The target is lipopolysaccharide core heptose(I) kinase from Pseudomonadota; the sequence shown may be one domain of it.

Target sequence: MSIFHPQTPDHIPADFRALLPAGDVFEHIMAMQGQVFRDVPGRKTIRVTLGGQSYFIKQHFGVGWKEIFKNLLTARLPILGADTEWRAIHRLHELGLHTTPGVAYASRGWNPAKRRSFVITRDLGNILSLEDFCRDWATLPPHPHFKRRLIQAVADIARILHDHGLNHRDFYICHFCLDGALLTEDAIQLYLLDLHRVGIRTVIQPAARMKDIAALYFSAMDAGLNRRDYLRFVRRYRGSLQSLKAEASFWATVTQRARKLYHKFHGRWPDIESRL

Starting binder: RRRRYGSSSSASHHYRSWSPEQIAALRDYLHAYYYVKYDPGGGSSASRAELERAYQRFQELKRQD

Predicted complex (target, then binder):
Amino acid sequence: MSIFHPQTPDHIPADFRALLPAGDVFEHIMAMQGQVFRDVPGRKTIRVTLGGQSYFIKQHFGVGWKEIFKNLLTARLPILGADTEWRAIHRLHELGLHTTPGVAYASRGWNPAKRRSFVITRDLGNILSLEDFCRDWATLPPHPHFKRRLIQAVADIARILHDHGLNHRDFYICHFCLDGALLTEDAIQLYLLDLHRVGIRTVIQPAARMKDIAALYFSAMDAGLNRRDYLRFVRRYRGSLQSLKAEASFWATVTQRARKLYHKFHGRWPDIESRL
Amino acid sequence: RRRRYGSSSSASHHYRSWSPEQIAALRDYLHAYYYVKYDPGGGSSASRAELERAYQRFQELKRQD
């Protein structure tokens, strides 16, 4: 959250509060223990079971002045707490996109370096990431019509986000997940996860859009996709393949960044014939 | 072991990994489904039987945690 915007109001619904002991609910949630999924300085993610339901709790303990000044020195606003993810969850739902259901949020403290906050989401249970699902596609390709529909679903999410001023900042295929209950019938229902760094603006910044698409391209490079698959994405994302000519410098920058990401992650360069 | 990329600061592990058997069952079901759906003749009795078997196998394995 920017220091120039109103603070996000607390939201702790009565039916969820009833699952907790009497007293200071905020302090109880911040001290809660569970199965640890992430534990880094200033931030902890746990999974708990309350009233027969599974929840993820992300506890933010403050980022410190060093982190705040580091981001300001690079002309970036720091992510100060759980409000970023809470607002992003609601914004995605407003746009008709699927993500984890937001349950509760609260923040305490006037000092941005020491501000404490939490966000609680429902555990989606047994969902399948596209990274895991697509891992073997190079040797065990799916039916072509299914592949086309999946690519179009991913492109629709990218288009809706970017047309409405949102950039994910961790836009990798591991954060696109299939719901096992709704995988095949009349809709490919994709959940977009990991919203803790989402930027929300009226109009997306060109560099933010480029970085999101480059991350997506990089993360898909080993999935056995051919040139037609990439063109299918471009047509759906931009509405026309004319984008490759009209926005040639954008796609060149996307390609260059995606190749650098690939090399940094894998220690080798991707196949050059997979360029857009 | 290949390192998983993505956000290092998120609950990127809040989804459970599917077993190789579960993923294979889904792949088989999707392939059978689309084969019948896009067959110009609406599918043979054999291909429809295979779709039913693949569906039942996928549903059985999907219920495992």
């Amino acid at each position: 959250m920017s220091i120039f915007h109103p603070q996000t109001p607390d939201h702790i619904p009565a039916d969820f509060r009833a699952l907790l002991p009497a007293g200071d609910v905020f302090e109880h949630i911040m001290a809660m223990q569970g199965q640890v999924f992430r534990d880094v300085p200033g931030r902890k993610t746990i999974r708990v079971t309350l009233g027969g339901q599974s929840y993820f709790i992300k506890q933010h303990f403050g980022v410190g002045w060093k982190e705040i000044f580091k981001n300001l020195l690079t002309a970036r606003l720091p992510i100060l707490g759980a409000d970023t993810e809470w607002r992003a969850i609601h914004r995605l739902h407003e746009l008709g996109l699927h993500t984890t259901p937001g349950v509760a949020y609260a923040s305490r403290g006037w000092n941005p370096a020491k501000r404490r906050s939490f966000v609680i989401t429902r555990d989606l249970g047994n969902i399948l990431s596209l990274e895991d699902f697509c891992r073997d596609w190079a040797t065990l390709p799916p039916h072509p019509h299914f592949k086309r529909r999946l690519i179009q679903a991913v492109a629709d999410i990218a288009r809706i986000l970017h047309d409405h001023g949102l950039n994910h900042r961790d836009f990798y295929i591991c954060h696109f997940c299939l719901d096992g209950a709704l995988l095949t019938e009349d809709a490919i229902q994709l959940y977009l996860l990991d919203l803790h760094r989402v930027g929300i603006r009226t109009v997306i910044q060109p560099a933010a859009r480029m970085k999101d698409i480059a991350a997506l391209y990089f993360s898909a490079m080993d999935a056995g996709l051919n040139r037609r698959d990439y063109l299918r994405f471009v047509r759906r994302y931009r509405g026309s393949l004319q984008s490759l000519k009209a926005e040639a410098s954008f796609w060149a920058t996307v390609t260059q960044r995606a190749r650098k990401l690939y090399h940094k992650f894998h220690g080798r360069w991707p196949d050059i014939e997979s360029r857009l | 072991r290949r390192r998983r990329y993505g956000s290092s600061s998120s609950a990127s592990h809040h989804y459970r990994s599917w077993s190789p058997e579960q993923i294979a069952a889904l792949r088989d079901y999707l392939h059978a489904y689309y084969y019948v759906k896009y067959d110009p003749g609406g599918g043979s009795s054999a291909s429809r039987a295979e779709l039913e078997r693949a569906y039942q196998r996928f549903q059985e394995l999907k219920r495992q945690d």

Every structure and every verdict on binding below was computed; nothing was measured in a laboratory.

## Trial 1: positions 16 and 30

The starting binder served as the first reference, the design each candidate had to beat. Two swaps were made together. R16→K changed a loop residue whose positive charge sat near another, the target's R47. L30→F changed a residue on the binder's first helix that rested against the target's F133 and F146.

Carrying R16→K and L30→F, the complex with the target was predicted to be more stable than the reference. Both swaps were carried forward.

K16 now only grazed the target's I127, away from R47. F30 kept F146 and added L183 and E185, but gave up F133. Easing the like-charge clash may have helped, though the two swaps can't be separated.

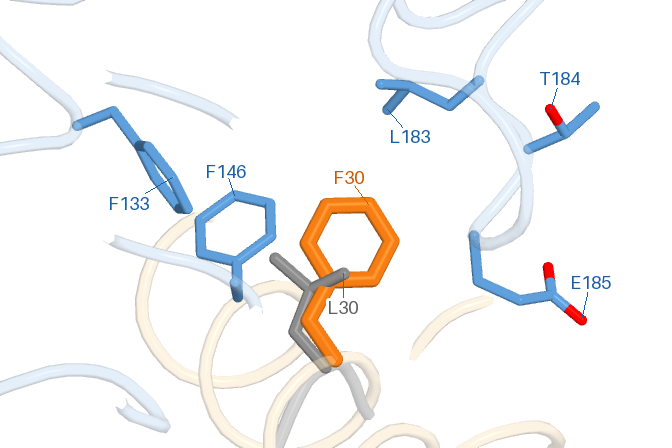
L30→F, with the old side chain in gray, the new one in orange and the target's F133, F146, L183, T184 and E185 in blue. Dashes in these pictures mark polar contacts in a single prediction; the discussion ignores those that don't recur across predictions.

## Trial 2: positions 5, 9 and 18

All three swaps fell in the binder's long N-terminal loop. Y5→F altered a residue that hydrogen-bonded to the target's E131 and lay against Y172, C174, F218 and F265. S9→N replaced a small neighbor of the target's R38. W18→M replaced a large aromatic that spanned the target's N126, I127, L128 and G180, with hydrogen bonds to N126 and to the backbone of I127.

All told, the triple variant was predicted to bind the target more weakly, so the reference stood.

F5 kept only F218 and F265, N9 held no lasting contact, and M18 kept its packing on N126, I127 and L128 without the hydrogen bonds. Phenylalanine lacks tyrosine's hydroxyl and methionine cannot hydrogen-bond as tryptophan does, so lost polar contacts may have contributed. The whole pose also shifted, which blurs the blame.

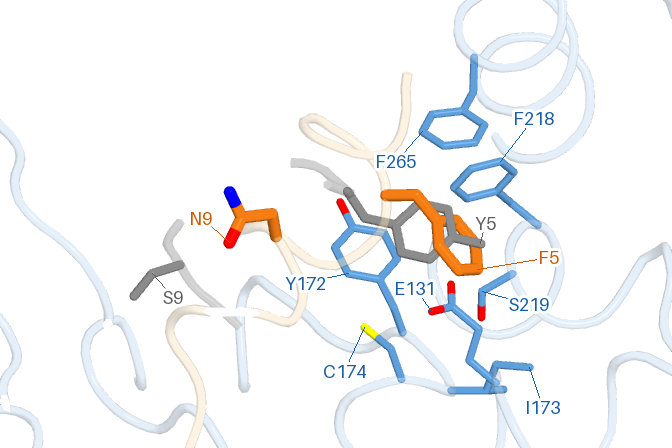
Y5→F and S9→N, shown with the target's E131, Y172, I173, C174, F218, S219 and F265.

## Trial 3: positions 14, 30 and 33

H14→M changed a loop residue set against the target's F37, T45 and F56. F30→I revisited the helix position from the first trial, where phenylalanine touched F146, L183 and E185. Y33→L, also on helix 1, replaced a tyrosine that packed on the target's E185 and hydrogen-bonded to D186.

Carrying these three swaps, the binder was predicted to bind better than the reference, and all three were kept.

M14 held F37 and F56 and reached K58. I30 touched F133, F146 and L183 together, while L33 leaned on T184 and E185, without the bond to D186. The likeliest reading is that nonpolar side chains suit the greasy patch facing position 30, but no single swap can claim the gain.

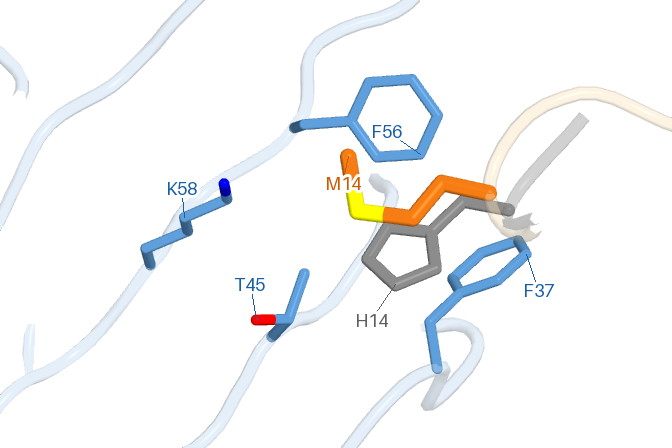
H14→M, shown with the target's F37, T45, F56 and K58.

## Trial 4: positions 16, 17 and 38

K16→F and S17→D changed neighboring loop residues that had only brushed the target, at I127 and D132 respectively. Y38→Q, near the end of helix 1, replaced a tyrosine that packed on the target's H143 and H145 and hydrogen-bonded to R149.

Honestly, the triple mutant looked like a large step backward in the predictions, and the reference stayed as it was.

F16 found N126, but D17 placed a negative charge near the target's D132, also negative. Q38 kept only H145, although the binder's Y34 picked up a hydrogen bond to R149. Repulsion between the two acids is a plausible part of the loss; the smaller contact at position 38 may be another.

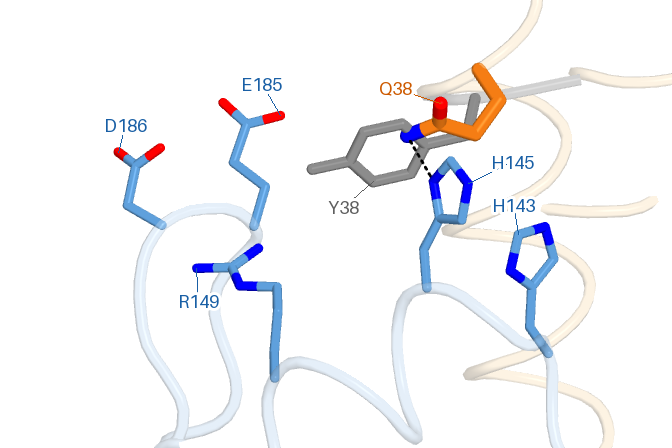
Y38→Q, shown with the target's H143, H145, R149, E185 and D186.

## Trial 5: positions 5, 9 and 18

The same three loop positions as in trial 2 changed again, this time to charged residues. Y5→K replaced the tyrosine bonded to the target's E131 and resting on Y172, C174, F218, S219 and F265. S9→E replaced the serine beside R38. W18→K replaced the tryptophan on N126, I127 and L128.

Carrying Y5→K, S9→E and W18→K, the complex was predicted to be about as stable as the reference. None of the swaps was adopted.

K5 lost all steady contact. E9 formed a salt bridge with the target's R43, and K18 hydrogen-bonded to N126 while still touching L128. The new charge pairing may have offset the lost packing, but the contacts don't settle it. The result does warn against treating either aromatic as indispensable.

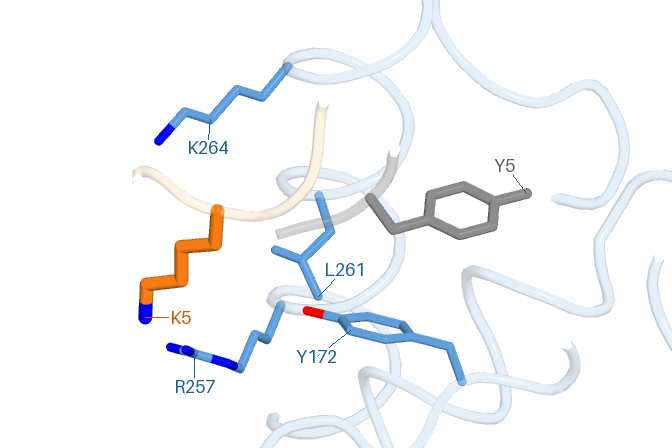
Y5→K, with the old binder laid onto the new pose and the target's Y172, R257, L261 and K264 drawn.

## Trial 6: positions 12, 27 and 35

S12→M changed a loop serine that hydrogen-bonded to the backbone of the target's C174. R27→A removed a helix 1 arginine that formed a salt bridge with the target's D136 and packed on L140. Y35→S changed a residue that only skimmed H143.

All told, the S12→M, R27→A, Y35→S variant was predicted to bind the target about equally well, and the reference was retained.

M12 lay against C174 and C177, A27 scarcely met F133, and S35 skimmed H143 as before. Methionine's larger nonpolar surface may have made up for the missing salt bridge, though the trial cannot show that directly.

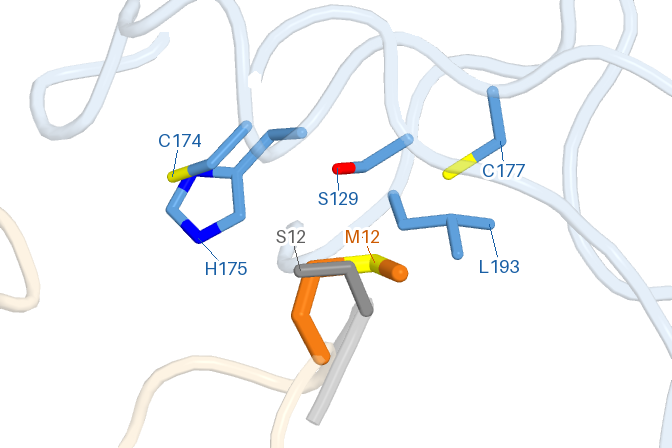
S12→M, shown with the target's S129, C174, H175, C177 and L193.

## Trial 7: positions 3, 6, 15 and 34

R3→D reversed the charge of a loop residue that packed on the target's F265 and hydrogen-bonded to the backbone of K264 and F265. G6→V enlarged a residue near Y172. Y15→S cut back a tyrosine touching the target's F56, D123, L124, G125, I127 and L193. Y34→W changed a helix 1 tyrosine nestled among H143, H145, F146, R149 and E185.

Carrying these four swaps, the binder was predicted to bind worse than the reference, which remained in place.

D3 gained a salt bridge with the target's R257, and W34 kept most of its neighbors, adding I188 but losing R149. S15 retained only R47 and F56. The loss of the large aromatic at position 15 is a reasonable suspect, but the pose moved and four swaps came at once.

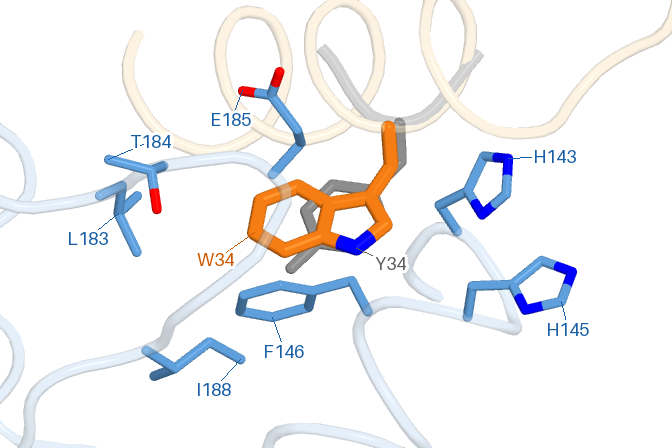
Y34→W, shown with the target's H143, H145, F146, L183, T184, E185 and I188.

## Trial 8: positions 17, 18, 35 and 37

S17→P changed the loop serine that brushed D132. W18→Y exchanged one aromatic for another against the target's N126, I127 and L128. Y35→H altered the residue grazing H143. K37→E reversed a helix 1 charge that had formed a salt bridge with the target's D186 and packed on E185.

Honestly, the quadruple mutant looked like an improvement in the predictions, so all four swaps entered the reference.

The backbone of P17 hydrogen-bonded to N126, and neighboring K16 gained backbone bonds to G125 and N126. Y18 kept its three packing partners and hydrogen-bonded to the backbone of G180. H35 changed little, while E37 sat near the like-charged E185. The firmer loop contacts may have outweighed that awkward charge.

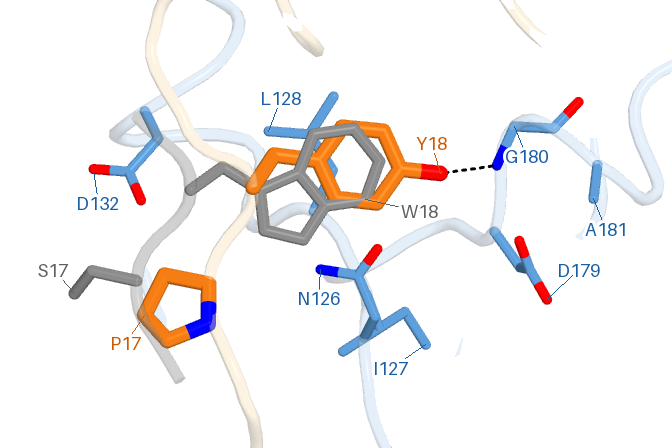
W18→Y and S17→P, shown with the target's N126, I127, L128, D132, D179, G180 and A181.

## Trial 9: positions 8 and 31

S8→Q enlarged a loop residue that just reached the target's R38. H31→N changed a helix 1 histidine that packed on the target's P142 and H143 and hydrogen-bonded to the backbone of P141.

Carrying S8→Q and H31→N, the complex was predicted to be about as stable as the reference, and neither swap was adopted.

Q8 had no steady partner. N31 hydrogen-bonded to the backbone of H143 instead. Asparagine, also polar, may be an adequate stand-in here.

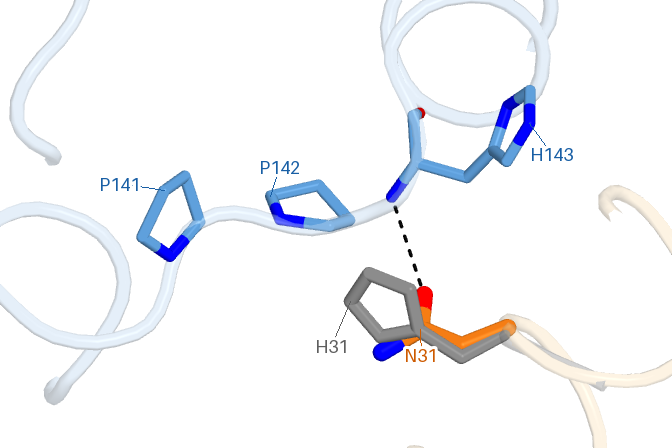
H31→N, shown with the target's P141, P142 and H143.

## Trial 10: positions 13, 16, 31 and 37

H13→R changed a loop residue at the edge of F37 and F56. K16→R kept the positive charge at a residue whose backbone bonded to the target's G125, N126 and I127. H31→N appeared again, at the histidine over P141, P142 and H143. E37→P put a proline into helix 1, where glutamate packed on E185.

All told, the quadruple variant was predicted to bind the target more weakly, and the reference held.

R13 formed a salt bridge with D132 but approached the like-charged R135. R16 preserved the backbone bonds, N31 merely brushed H143, and P37 nearly lost E185. Proline commonly disrupts helices, which makes E37→P a suspect, not a proven cause.

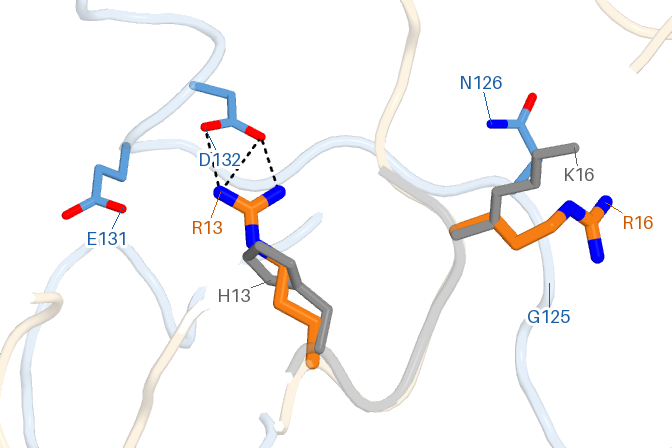
K16→R and H13→R, shown with the target's G125, N126, E131 and D132.

## Trial 11: positions 4 and 17

R4→T changed a loop arginine at the margin of the target's F265. P17→I replaced the proline whose backbone hydrogen-bonded to N126.

Carrying R4→T and P17→I, the binder was predicted to bind worse than the reference, so both were dropped.

T4 touched F265 as lightly as before. I17 lost the bond to N126 and only neared D132, and K16 lost backbone bonds to G125 and N126. Those losses probably mattered, even though the binder's R2 gained salt bridges with E131 and D132.

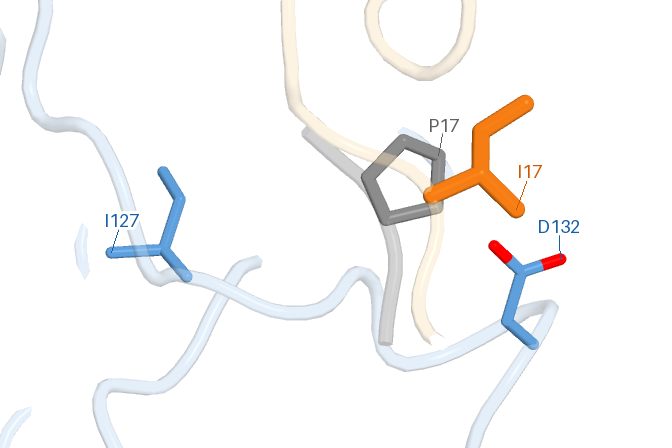
P17→I, shown with the target's I127 and D132.

## Trial 12: positions 22, 26 and 33

All three swaps put positive charges on helix 1. Q22→R replaced a glutamine hydrogen-bonded to N126, L26→K a leucine against G180, and L33→K a leucine on T184 and E185.

Honestly, the triple mutant looked like a large step backward in the predictions, and the reference was unchanged.

The modelled binding position was too uncertain to assign new contacts. Exchanging two nonpolar leucines for charged lysines may have undermined the helix's hold, but the swaps were not tested separately.

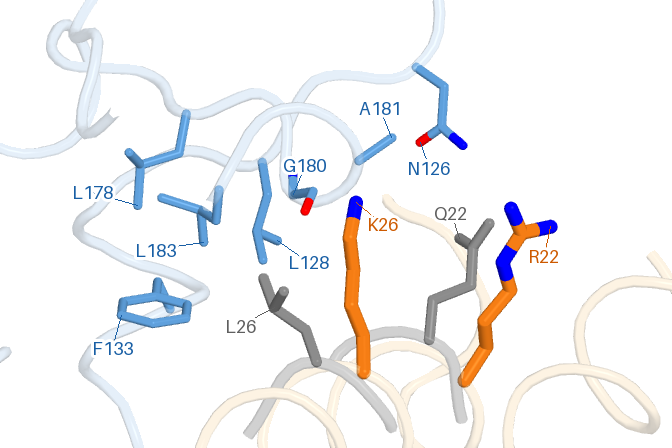
L26→K and Q22→R, shown with the target's N126, L128, F133, L178, G180, A181 and L183.

## Trial 13: positions 4, 7, 29 and 65

R4→S, S7→G and Y29→F changed residues with only marginal contacts, to the target's F265, to R38, and to G180 and L183 respectively. D65→S altered the binder's last residue, which barely reached N126.

Carrying these four swaps, the complex was predicted to be about as stable as the reference, which was kept.

The first three positions touched the target as lightly as before. S65 hydrogen-bonded to N126 and packed on it, yet brought no visible gain. Swaps at positions with so little contact would be expected to matter little.

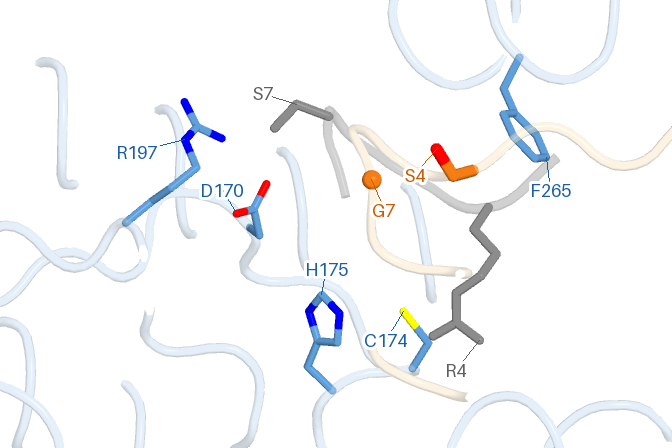
R4→S and S7→G, shown with the target's D170, C174, H175, R197 and F265.

## Trial 14: positions 3, 31 and 65

R3→K kept the charge of a loop residue packed on F265. H31→N returned at the histidine over P141, P142 and H143, and D65→S at the chain's end near N126.

All told, the triple variant was predicted to bind the target about equally well, and the reference stayed.

K3 still packed on F265 and also hydrogen-bonded to its backbone. N31 bonded to the backbone of H143, and S65 again met N126. Keeping the positive charge at position 3 and a polar group at position 31 may explain why so little changed.

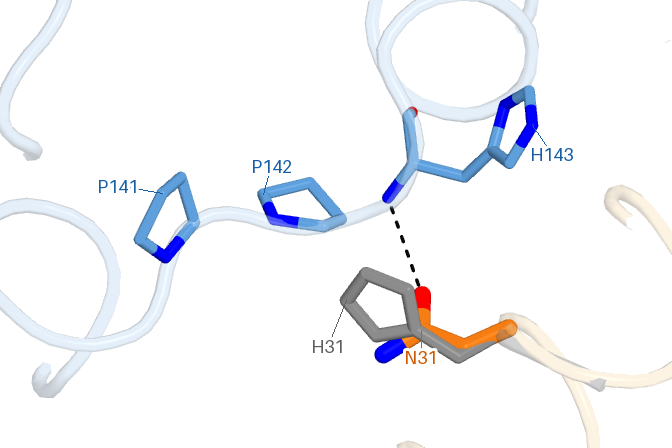
H31→N, shown with the target's P141, P142 and H143.

## The final design

The best design was therefore the candidate from trial 8, which also carried the swaps kept from trials 1 and 3. It was predicted to bind far better than the starting binder.

Final binder: RRRRYGSSSSASHMYKPYSPEQIAALRDYIHALYHVEYDPGGGSSASRAELERAYQRFQELKRQD

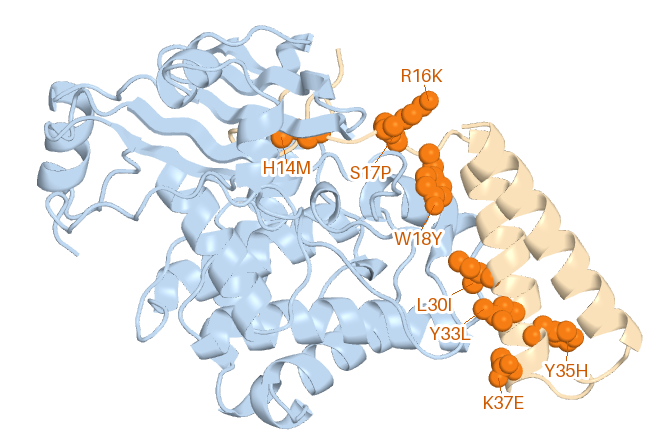
The whole final complex, with the target in pale blue, the binder in pale orange and the side chains that differ from the start as orange spheres.

## What this target wants from a binder

The predictions favor a binder that grips with both its loop and its first helix. In the loop, K16 and P17 make backbone hydrogen bonds around the target's G125 to I127, and Y18 adds an aromatic face and a bond to the backbone of G180. Proline at 17 was part of a gain, while aspartate and isoleucine there came with losses. A large aromatic at 15 and a nonpolar residue at 14 also look suitable, with less certainty. Y5 makes many contacts, yet a candidate with lysine there held level.

On the helix, position 30 wants a nonpolar side chain against F133, F146 and L183; both phenylalanine and isoleucine appeared in gains. Leucines at 26 and 33 look worth keeping, as does tyrosine at 34 and 38, though each was tested only in company. Position 31 accepts histidine or asparagine. The salt bridge from R27 to D136 looks helpful on paper, but a candidate without it did not suffer.

What to avoid, with due doubt because the swaps came in groups: an acid at 17 near D132, lysines in place of the helix's leucines, and proline within the helix.